# Trial notes: an antibody against a mixed-charge protease surface

The site posed an awkward chemical problem: greasy side chains lay among acidic and basic ones. A binder had to bury the first while offering the second suitable charges or hydrogen bonds. The target was a Clan AA aspartic protease from Candidatus Gottesmanbacteria, and the binder was an antibody Fv with a heavy and a light chain. Every structure and binding outcome here was computed, not measured.

Target sequence: MIYLSASHHPHAKVHVKFNNTWSTVDCLIDTGFSSGIALPVKYLSLINERAKWRQSFELADGSLVELDVYKLSIRYADKTKIVSAIFSQGKDALLGVEFLDGYSLFLDLKNYKVSLS

Starting antibody, heavy then light chain: VH: QVQLVESGGGVVQPGRSLRLSCASSGFTFGYYSMHWVRQPPGKGLEWVAFISISGRFKYYSDSVKGRFTISRDNSKNTVYLQMNSLRAEDTALYYCAREGGHRDFTANMDYWGQGTLVTVSS VL: EIVLTQSPSSLSASVQDRVTITCRASQVIKRSLAWFQQKPGKAPKLLIYAASKLQSGVPSRFRGSGSGTDFTLTISSLQPEDFATYYCQQIMSSQRTFGGGTKVDIK

In silico complex, binder last:
């Protein structure tokens, strides 16, 4: 479920509830992302949930943008959390601090080990 | 090839209504927020309305609030502008524009239609 | 409402001149500014986004700079095809606003 990519980035495979179906989503762990999860827009067709509010996000280029925010259920290691979710036109799913809060993230780039417990 | 095609413009008297349509092709419409922007003849650009990806959030300029309604039908890849209680100052070329366009989160109006002319005169 | 004040409203310049257009925001917008070019009879074309990033297919003679409230579009060597009106747009709010425009005429 947790691994380092070939480029040594931490990843987690989590289960996301789309409508009534759980699907595995491979996420880049991103401690710089404050919300729960960012998903590629291709997943929008799989949800029936309505956006709950809009929120401003600061991008890496320093610009601010407003995005629709959803609530989605994420399951990892027999725990389920409801988190804030946004959809992006990027190809990577991101797992953010709102989800990671309550876990211990261990990253060892000397020995190439990662765990989330 | 991304395409946006506005239609529904014309000449109308003050107080009347028109409905503009913007048909899209060449991209997945449901992944993008949409805008209407207008330009009176010989004048600058004026933002008119916004609709979010979900269709749930809609914003309007103060000059049209209460009179215009933006909507979308993702099954028809179309965004609409319902214009009620039209006034002479609403005379303009009306563009639709998509908000989006590359790999990261974005808010850029990267593709525009050619516009549809609305003339409000007695 | 975020008001954008462009200056000048118009200018005339010769081919190969350096042209500078400014845009000032009424409040801090960080780097949430775009620049558009509009030629007569055409829809606006995105040139610059995020204050300084060049849109694909835009010549490198166009340069955006600034952050916060003060922004600049520079054309380093004006070409005949650059005769157009230029607009800034704030993108911080989904309730967008445009500057008043700067018309660039070839002298």
């Amino acid at each position: 479920m947790i691994y380092l990519s070939a480029s040594h980035h931490p990843h987690a495979k989590v289960h996301v509830k789309f409508n009534n179906t759980w699907s595995t989503v491979d996420c880049l762990i991103d401690t710089g992302f404050s919300s729960g999860i960012a998903l590629p827009v291709k997943y929008l067709s799989l949800i029936n949930e309505r956006a709950k509010w809009r929120q401003s996000f600061e991008l890496a280029d320093g610009s601010l943008v407003e995005l629709d925010v959803y609530k989605l259920s994420i399951r990892y290691a027999d725990k389920t959390k409801i988190v804030s979710a946004i959809f992006s036109q990027g190809k990577d799913a991101l797992l953010g601090v709102e989800f990671l809060d309550g876990y211990s993230l261990f990253l060892d780039l000397k020995n190439y080990k990662v765990s989330l417990s | 090839q991304v395409q946006l095609v506005e239609s529904g413009g014309g000449v109308v008297q003050p107080g009347r209504s028109l409905r503009l349509s913007c048909a899209s092709s060449g991209f997945t419409f449901g992944y993008y927020s949409m805008h209407w922007v207008r330009q009176p003849p010989g004048k600058g650009l004026e933002w008119v309305a916004f609709i979010s990806i979900s269709g749930r959030f809609k914003y309007y300029s103060d000059s049209v609030k209460g009179r215009f309604t933006i909507s979308r039908d993702n099954s028809k890849n179309t965004v609409y502008l319902q214009m009620n209680s039209l006034r002479a100052e609403d005379t303009a070329l009306y563009y639709c524009a998509r908000e989006g366009g590359h790999r990261d989160f974005t808010a850029n109006m990267d593709y525009w239609g050619q516009g549809t002319l609305v003339t409000v005169s007695s | 409402e975020i008001v954008l004040t462009q200056s000048p409203s118009s200018l005339s310049a010769s081919v190969q001149d350096r042209v500078t257009i400014t845009c000032r925001a009424s409040q801090v917008i960080k780097r949430s500014l775009a620049w558009f070019q509009q030629k007569p009879g055409k829809a606006p074309k995105l040139l610059i986004y995020a204050a300084s990033k060049l849109q694909s297919g835009v010549p490198s003679r166009f340069r955006g700079s600034g952050s916060g409230t003060d922004f600049t579009l520079t054309i380093s060597s004006l070409q005949p095809e650059d005769f157009a009106t230029y607009y800034c747009q704030q993108i911080m709010s989904s309730q967008r606003t445009f500057g008043g425009g700067t018309k660039v005429d070839i002298k």

Residues were numbered sequentially along each chain. On the target, Leu59, Leu67 and Ile86 were greasy, Glu58, Asp61, Glu66 and Asp68 acidic, and Arg50 and Arg54 basic. The starting heavy chain placed Phe105 on the greasy group and Phe50, Phe57 and Tyr59 on Arg54. The light chain paired Lys30 with Glu58 and Lys53 with Asp61.

## Trial 1: heavy Thr106→Tyr, light Ser93→Asn

Thr106→Tyr in heavy CDR-H3 was tried with Ser93→Asn in light CDR-L3. Predicted binding was essentially unchanged, and the starting antibody stayed the parent sequence. Heavy Thr106 had only grazed the target, whereas Tyr106 packed against target Leu59 and Asp61 and hydrogen-bonded to Asp61. Light Asn93, like Ser93, made only slight contact with Glu66. The new tyrosine contacts brought no computed benefit, and the model did not show why.

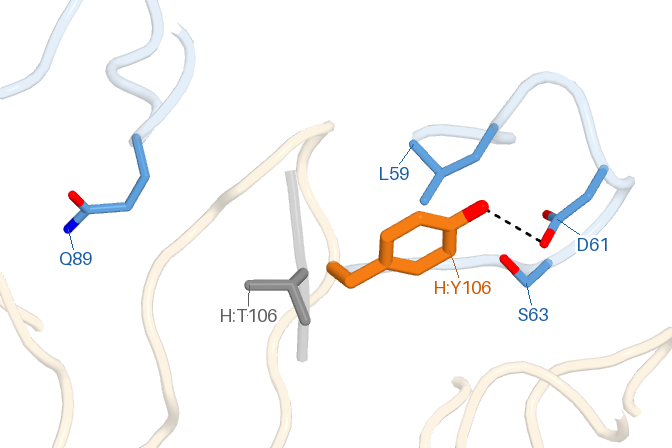
Heavy Thr106→Tyr, old side chain gray and new one orange, with target Leu59, Asp61, Ser63 and Gln89 in blue. Dashes in these pictures mark polar contacts in a single prediction; the discussion ignores those that don't recur across predictions.

## Trial 2: heavy Gly30→Met, Ile53→Leu and Asp104→Gln

Three heavy-chain changes were combined: Gly30→Met in CDR-H1, Ile53→Leu in CDR-H2 and Asp104→Gln in CDR-H3. The trial gave a predicted gain, and all three were carried forward. Met30 and Leu53 both packed on target Leu44, which their predecessors had hardly met. Gln104 gained a backbone-to-backbone hydrogen bond with Gln89. Against that, light Lys53 lost its salt bridge with Asp61. Nonpolar side chains plausibly suited Leu44, though the trial could not divide the credit.

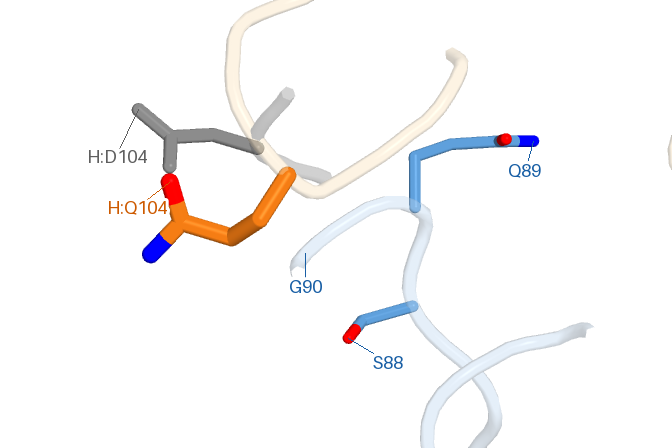
Heavy Asp104→Gln with target Ser88, Gln89 and Gly90.

## Trial 3: heavy Ala107→Leu, light Ser32→Asn and Ser93→Ala

Ala107→Leu in heavy CDR-H3 was joined by two light-chain changes, Ser32→Asn in CDR-L1 and Ser93→Ala in CDR-L3. A large predicted loss followed, so the parent sequence was kept. Before the changes, heavy Ala107 packed on target Val65 and the side chain of light Ser32 hydrogen-bonded to the backbone of Leu64. Afterwards the model could not place the antibody reliably, so no new contacts could be read. The cause could not be assigned to any one change.

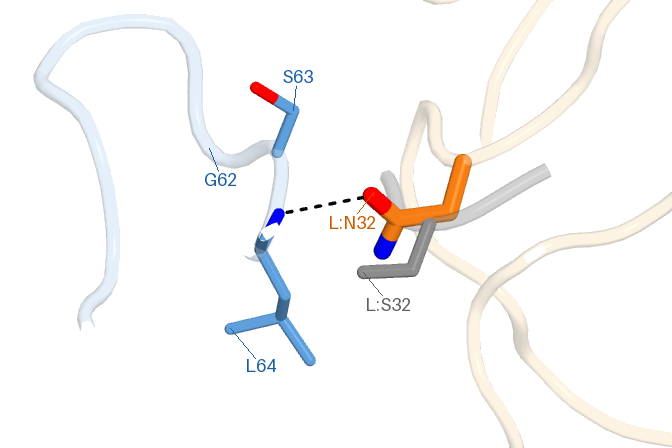
Light Ser32→Asn with target Gly62, Ser63 and Leu64.

## Trial 4: heavy Arg56→Asp, light Ile91→Thr and Met92→Val

Arg56→Asp in heavy CDR-H2 was tested alongside Ile91→Thr and Met92→Val in light CDR-L3. Computed binding went up, and the three changes joined the parent sequence. Heavy Arg56 had sat near target Arg50, positive beside positive. Asp56 still packed there and kept its side-chain hydrogen bond to the backbone of Ala51. Light Val92 touched Leu64 less than Met92 had, and Thr91 stayed marginal. Removing the like-charge clash probably helped, but the light-chain changes were not tested apart from it.

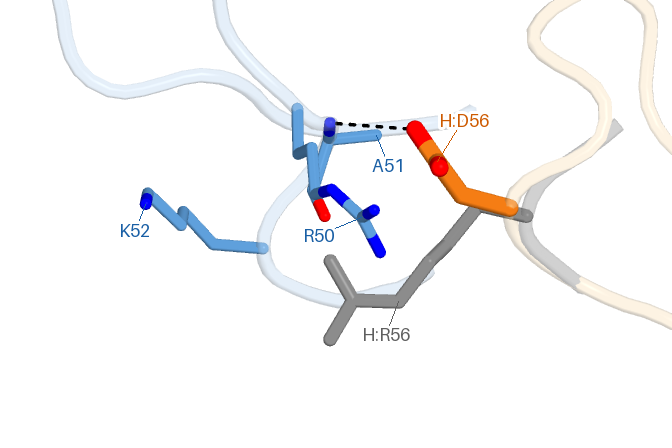
Heavy Arg56→Asp with target Arg50, Ala51 and Lys52.

## Trial 5: heavy Tyr31→Phe, Tyr59→Trp and Thr106→Asn

The heavy chain took one change in each CDR: Tyr31→Phe in CDR-H1, Tyr59→Trp in CDR-H2 and Thr106→Asn in CDR-H3. This was a predicted loss, and the parent sequence stood. Phe31 kept the packing on target Val41, Lys42 and Leu44 and the backbone hydrogen bond to Gln89. Asn106 still packed on Gln89. Trp59, however, met Arg54 only lightly where Tyr59 had packed on it, and heavy His102 lost its hydrogen bond to Ser63. The weaker contact at position 59 may have contributed.

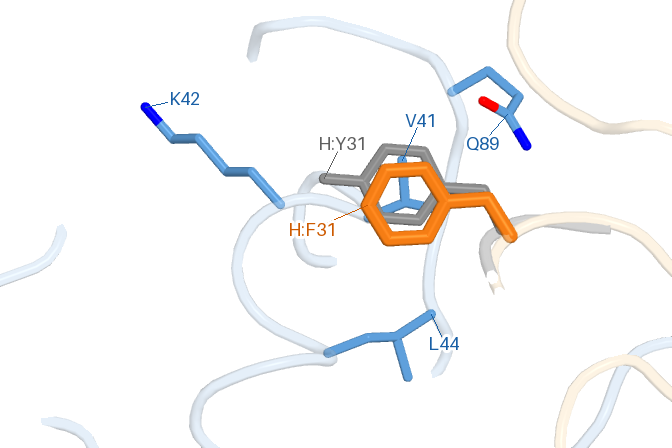
Heavy Tyr31→Phe with target Val41, Lys42, Leu44 and Gln89.

## Trial 6: heavy Phe57→Val, light Lys53→His

Phe57→Val in heavy CDR-H2 was paired with Lys53→His in light CDR-L2. Computed binding fell sharply, and neither change was kept. Heavy Phe57 had covered target Ala51, Lys52, Trp53, Arg54 and Asp68; Val57 packed on Arg54 alone. Light His53 hydrogen-bonded to Asp61 but no longer formed the salt bridge that Lys53 had made. Valine was probably too small to replace the phenylalanine's broad contact, although the lost salt bridge may also have counted.

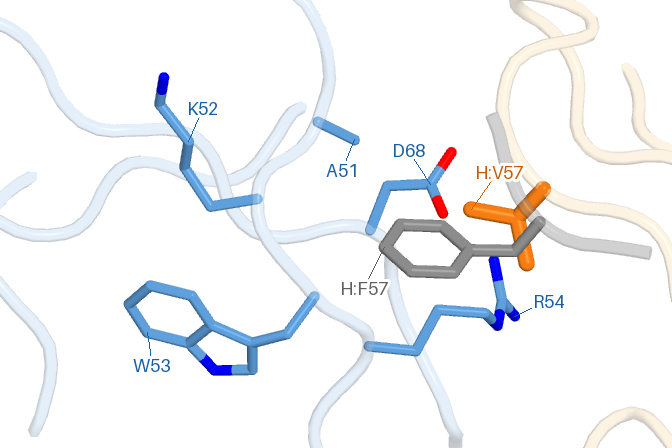
Heavy Phe57→Val with target Ala51, Lys52, Trp53, Arg54 and Asp68.

## Trial 7: heavy Ser52→Asp and His102→Tyr, light Arg31→His

Ser52→Asp in heavy CDR-H2 and His102→Tyr in heavy CDR-H3 were combined with Arg31→His in light CDR-L1. The result was a large predicted loss, leaving the parent sequence as it was. Heavy Ser52 had hydrogen-bonded to target Asp68; Asp52 put a second negative charge beside it. Tyr102 lost the contacts His102 had made with Leu59, Asp61 and Ser63. Light His31 still packed on Gly62 but gave up the side-chain hydrogen bond to the backbone of Asp61. Repulsion at Asp68 was one likely contributor among several.

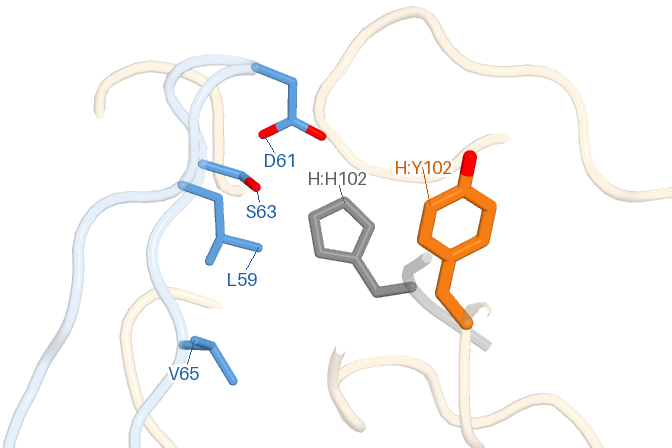
Heavy His102→Tyr with target Leu59, Asp61, Ser63 and Val65.

## Trial 8: heavy Lys58→Glu, light Gln95→Arg

Lys58→Glu in heavy CDR-H2 was tried with Gln95→Arg in light CDR-L3. There was a predicted gain, and both changes entered the parent sequence. Neither position had a steady target contact before or after. Elsewhere, heavy Tyr59 gained hydrogen bonds to target Arg54 and Glu66, and the backbone of heavy Ser54 gained one to Asp68, while His102 lost its bond to Ser63. The changed residues' own contacts therefore did not explain the gain.

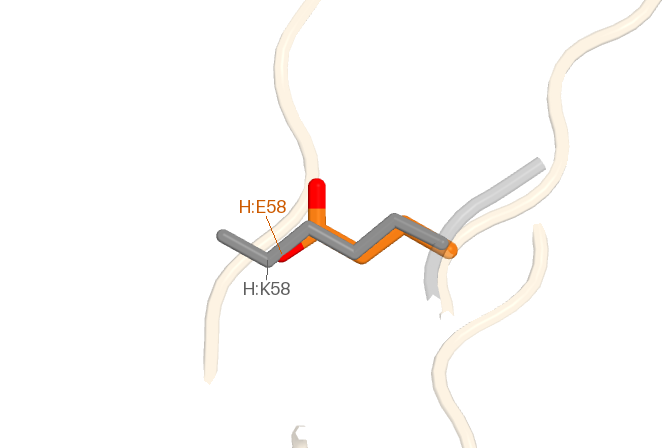
Heavy Lys58→Glu, with no target residue close enough to be drawn.

## Trial 9: heavy Thr106→Tyr, Ala107→Val and Met109→Leu

Three changes fell in heavy CDR-H3: Thr106→Tyr, Ala107→Val and Met109→Leu. Computed binding held level, and the parent sequence was retained. Tyr106 packed on target Gln89 and made a backbone hydrogen bond to it, while Val107 packed on Val65, which Ala107 had only skimmed. Residue 109 had no steady target contact in either form. Heavy Ser54 lost its backbone hydrogen bond to Asp68, which may have offset the new contacts.

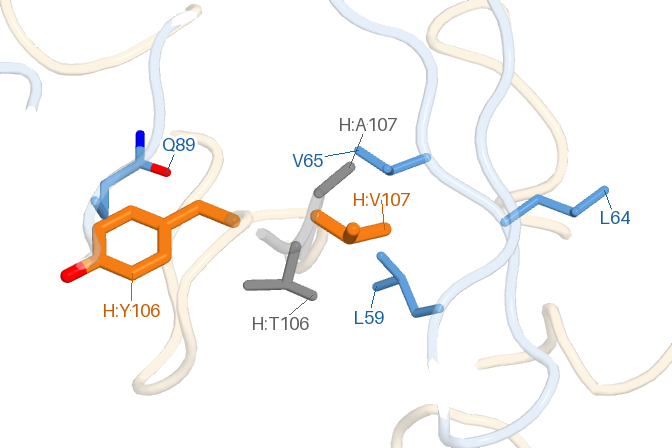
Heavy Thr106→Tyr and Ala107→Val with target Leu59, Leu64, Val65 and Gln89.

## Trial 10: heavy Thr106→Tyr and Ala107→Val, light Ser93→Asn

Heavy Thr106→Tyr and Ala107→Val returned, this time with light Ser93→Asn. The outcome was a predicted loss, and nothing was carried forward. Tyr106 packed on target Leu59 and Asp61 and hydrogen-bonded to Asp61; Val107 packed on Val65, and light Asn93 on Glu66. Meanwhile heavy Phe105 shifted its packing from Leu67 to Ala38 and Leu94, and light Arg31 lost a backbone-to-backbone hydrogen bond with Gly62. Those losses may have outweighed the additions.

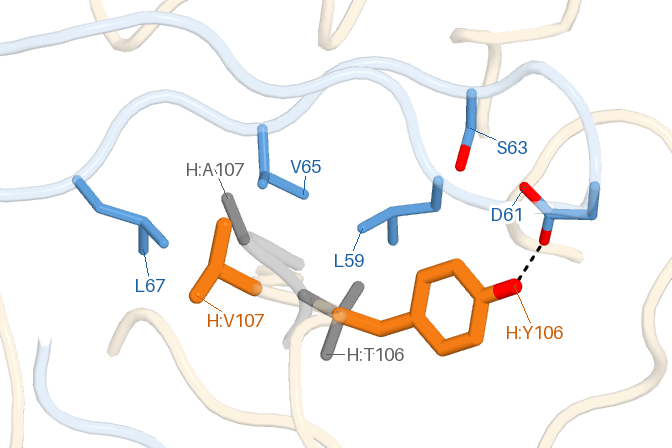
Heavy Thr106→Tyr and Ala107→Val with target Leu59, Asp61, Ser63, Val65 and Leu67.

## Trial 11: heavy Tyr59→Arg, light Ser32→Tyr and Val92→Phe

Tyr59→Arg in heavy CDR-H2 accompanied Ser32→Tyr in light CDR-L1 and Val92→Phe in light CDR-L3. Computed binding went down by a wide margin, and the parent sequence remained in place. Heavy Tyr59 had packed on and hydrogen-bonded to target Arg54 and Glu66; Arg59 instead faced Arg54 with the same charge. Light Tyr32 found Glu58, Ser63 and Leu64, but the salt bridge from light Lys30 to Glu58 disappeared. Phe92 made little contact. Repulsion at Arg54 probably hurt, without accounting for everything.

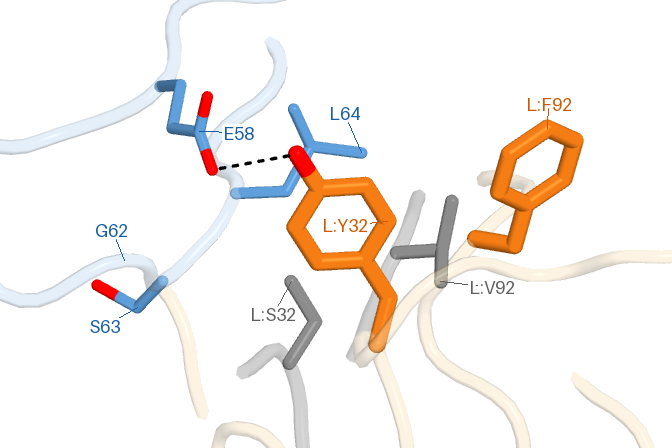
Light Ser32→Tyr and Val92→Phe with target Glu58, Gly62, Ser63 and Leu64.

## Trial 12: heavy Thr106→Tyr, light Ser93→Asn

The pair from trial 1, heavy Thr106→Tyr and light Ser93→Asn, was repeated on the newer parent sequence. This time it brought a predicted loss and was not kept. Tyr106 again packed on target Leu59 and Asp61 and hydrogen-bonded to Asp61, and light Asn93 packed on Glu66. Light Arg31 lost its backbone-to-backbone hydrogen bond with Gly62. That loss may have mattered; the same pair had been neutral in the earlier background.

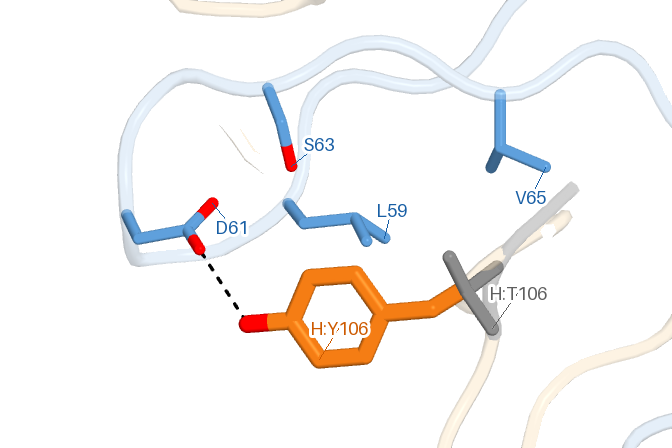
Heavy Thr106→Tyr with target Leu59, Asp61, Ser63 and Val65.

## Trial 13: heavy Tyr31→Phe and Phe105→Pro

Tyr31→Phe in heavy CDR-H1 was combined with Phe105→Pro in heavy CDR-H3. Predicted binding worsened, and the parent sequence was unchanged. Phe105 had packed on target Leu59, Val65, Leu67, Ile86 and Ser88; Pro105 reached only Leu67 and Ser88. Phe31 kept Val41 but lost Lys42, Leu44 and the backbone hydrogen bond to Gln89. The smaller proline probably left greasy surface uncovered, though the poorer contacts at position 31 could have added to the loss.

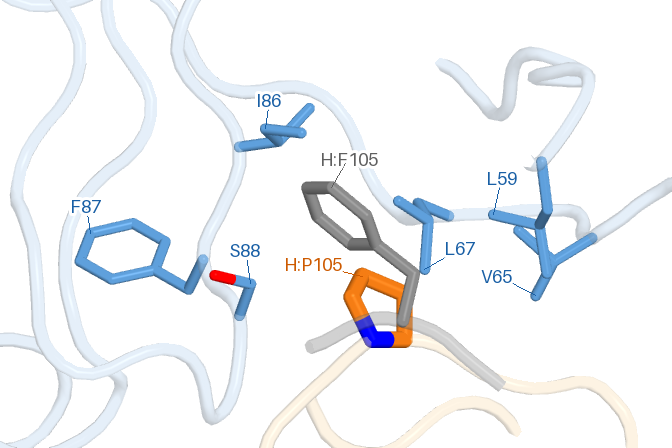
Heavy Phe105→Pro with target Leu59, Val65, Leu67, Ile86, Phe87 and Ser88.

## Trial 14: heavy Phe50→Tyr and Phe57→Met, light Ser94→Glu

Phe50→Tyr and Phe57→Met, both in heavy CDR-H2, were tested with Ser94→Glu in light CDR-L3. A severe predicted loss resulted, and all three were dropped. In the parent, heavy Phe50 and Phe57 packed on target Arg54, with Phe57 also spanning Ala51, Lys52, Trp53 and Asp68. Light Ser94 hydrogen-bonded to Arg54 and, through its backbone, to Glu66. No dependable arrangement emerged for the changed antibody. A negative charge near Glu66 may have been unwelcome, but the changes could not be separated.

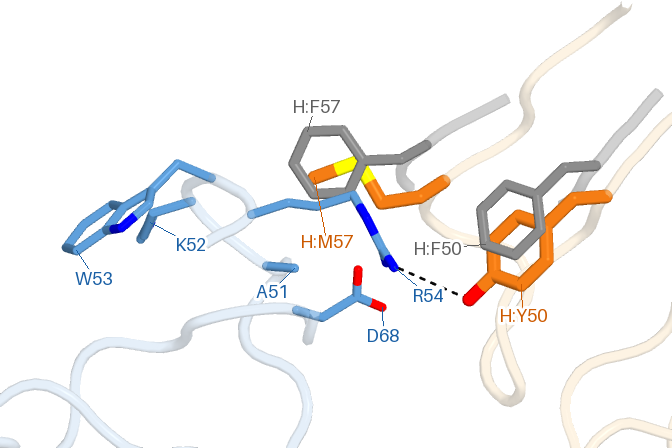
Heavy Phe57→Met and Phe50→Tyr with target Ala51, Lys52, Trp53, Arg54 and Asp68.

## Trial 15: heavy Phe105→Thr, light Arg31→His and Ser93→Arg

Phe105→Thr in heavy CDR-H3 was joined by Arg31→His in light CDR-L1 and Ser93→Arg in light CDR-L3. Computed binding dropped heavily, so the parent sequence carried on. Thr105 barely reached target Leu59, abandoning the rest of the greasy group. Light His31 kept only its packing on Gly62. Arg93 did form a salt bridge with Glu66, yet this did not rescue the design. Losing the large aromatic side chain at 105 was a probable contributor.

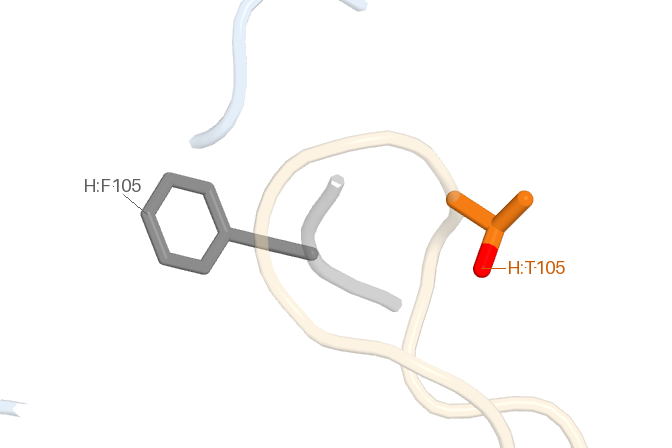
Heavy Phe105→Thr, with the old binder laid onto the new pose and no target residue close enough to be drawn.

## Trial 16: heavy Tyr31→Asn and Arg103→His, light Lys30→Asp

Tyr31→Asn in heavy CDR-H1 and Arg103→His in heavy CDR-H3 were tried with Lys30→Asp in light CDR-L1. The model gave a predicted loss, and the parent sequence was preserved. Asn31 packed only on target Val41, losing Lys42, Leu44 and the backbone hydrogen bond to Gln89. Light Asp30 replaced a salt bridge to Glu58 with two neighboring negative charges. His103, like Arg103, made only slight contact with Gln89. The charge reversal at light position 30 likely contributed.

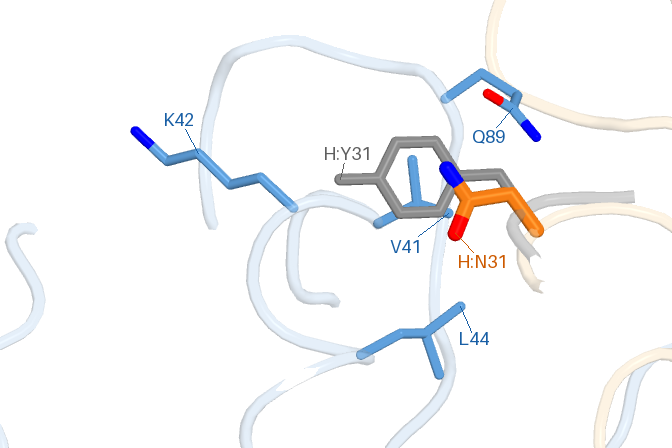
Heavy Tyr31→Asn with target Val41, Lys42, Leu44 and Gln89.

## Trial 17: heavy Ala107→Val, light Ser93→Asn

Ala107→Val in heavy CDR-H3 was paired with Ser93→Asn in light CDR-L3. Predicted binding came out about even, and the parent sequence was not replaced. Val107 packed on target Val65, while light Asn93 still only brushed Glu66. Light Ser94 gained a hydrogen bond to Glu66 as heavy Tyr59 lost one to the same residue, a trade that may explain the balance. Trial 10 differed only by adding heavy Tyr106, which points to that tyrosine as unfavorable in this combination.

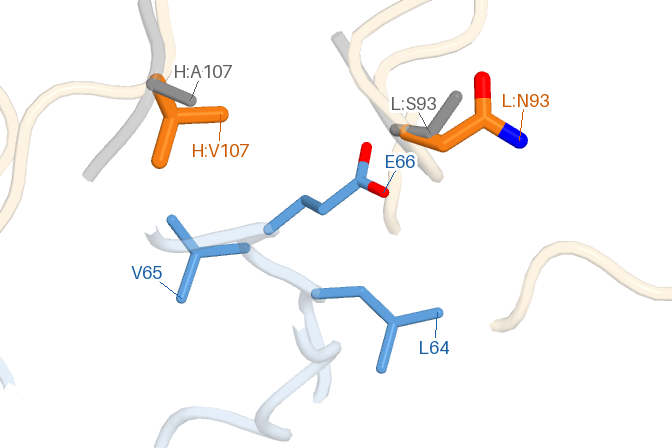
Heavy Ala107→Val and light Ser93→Asn with target Leu64, Val65 and Glu66.

## The final design

The best design was the parent sequence set in trial 8. It carried heavy Gly30→Met, Ile53→Leu, Asp104→Gln, Arg56→Asp and Lys58→Glu, with light Ile91→Thr, Met92→Val and Gln95→Arg. Its predicted gain over the starting antibody was large, and its interface was modelled with confidence, including a salt bridge from heavy Asp56 to target Arg50.

Final antibody, heavy then light chain: VH: QVQLVESGGGVVQPGRSLRLSCASSGFTFMYYSMHWVRQPPGKGLEWVAFISLSGDFEYYSDSVKGRFTISRDNSKNTVYLQMNSLRAEDTALYYCAREGGHRQFTANMDYWGQGTLVTVSS VL: EIVLTQSPSSLSASVQDRVTITCRASQVIKRSLAWFQQKPGKAPKLLIYAASKLQSGVPSRFRGSGSGTDFTLTISSLQPEDFATYYCQQTVSSRRTFGGGTKVDIK

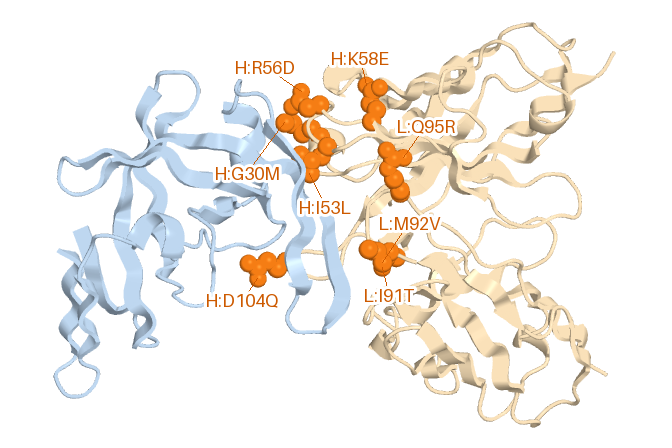
The whole final complex, target pale blue and binder pale orange, with the side chains that differ from the start as orange spheres.

## What this target wants from a binder

The predictions favored large aromatic side chains at two heavy-chain positions. Phe105 covered target Leu59, Val65, Leu67, Ile86 and Ser88, and Phe57 spanned Ala51 through Arg54 and Asp68. Every smaller or non-aromatic replacement tried there came with a loss, though always beside other changes. Tyr59, which both packed and hydrogen-bonded at Arg54 and Glu66, also looked worth keeping; tryptophan and arginine appeared only in losing combinations. So did both replacements of Tyr31. Nonpolar side chains at heavy 30 and 53 appeared to suit Leu44.

Charge needed matching residue by residue. The predictions favored an acid at heavy 56 near Arg50, and lysines at light 30 and 53 facing Glu58 and Asp61. They argued against an acid at heavy 52 beside Asp68 or at light 30 beside Glu58, and against a base at heavy 59 beside Arg54. Small serines at light 32 and 94 supplied hydrogen bonds, and their replacements featured only in large losses, again never alone.

Extra contact was no guarantee of better predicted binding. Heavy Tyr106 added packing and often a hydrogen bond to Asp61, yet ranged from neutral to unfavorable, while Val107 was tolerated without clear benefit. The gain that came with heavy Glu58 and light Arg95, neither touching the target, remained unexplained. The safest course these predictions suggest is to keep the aromatic anchors and matched charges, then test changes singly.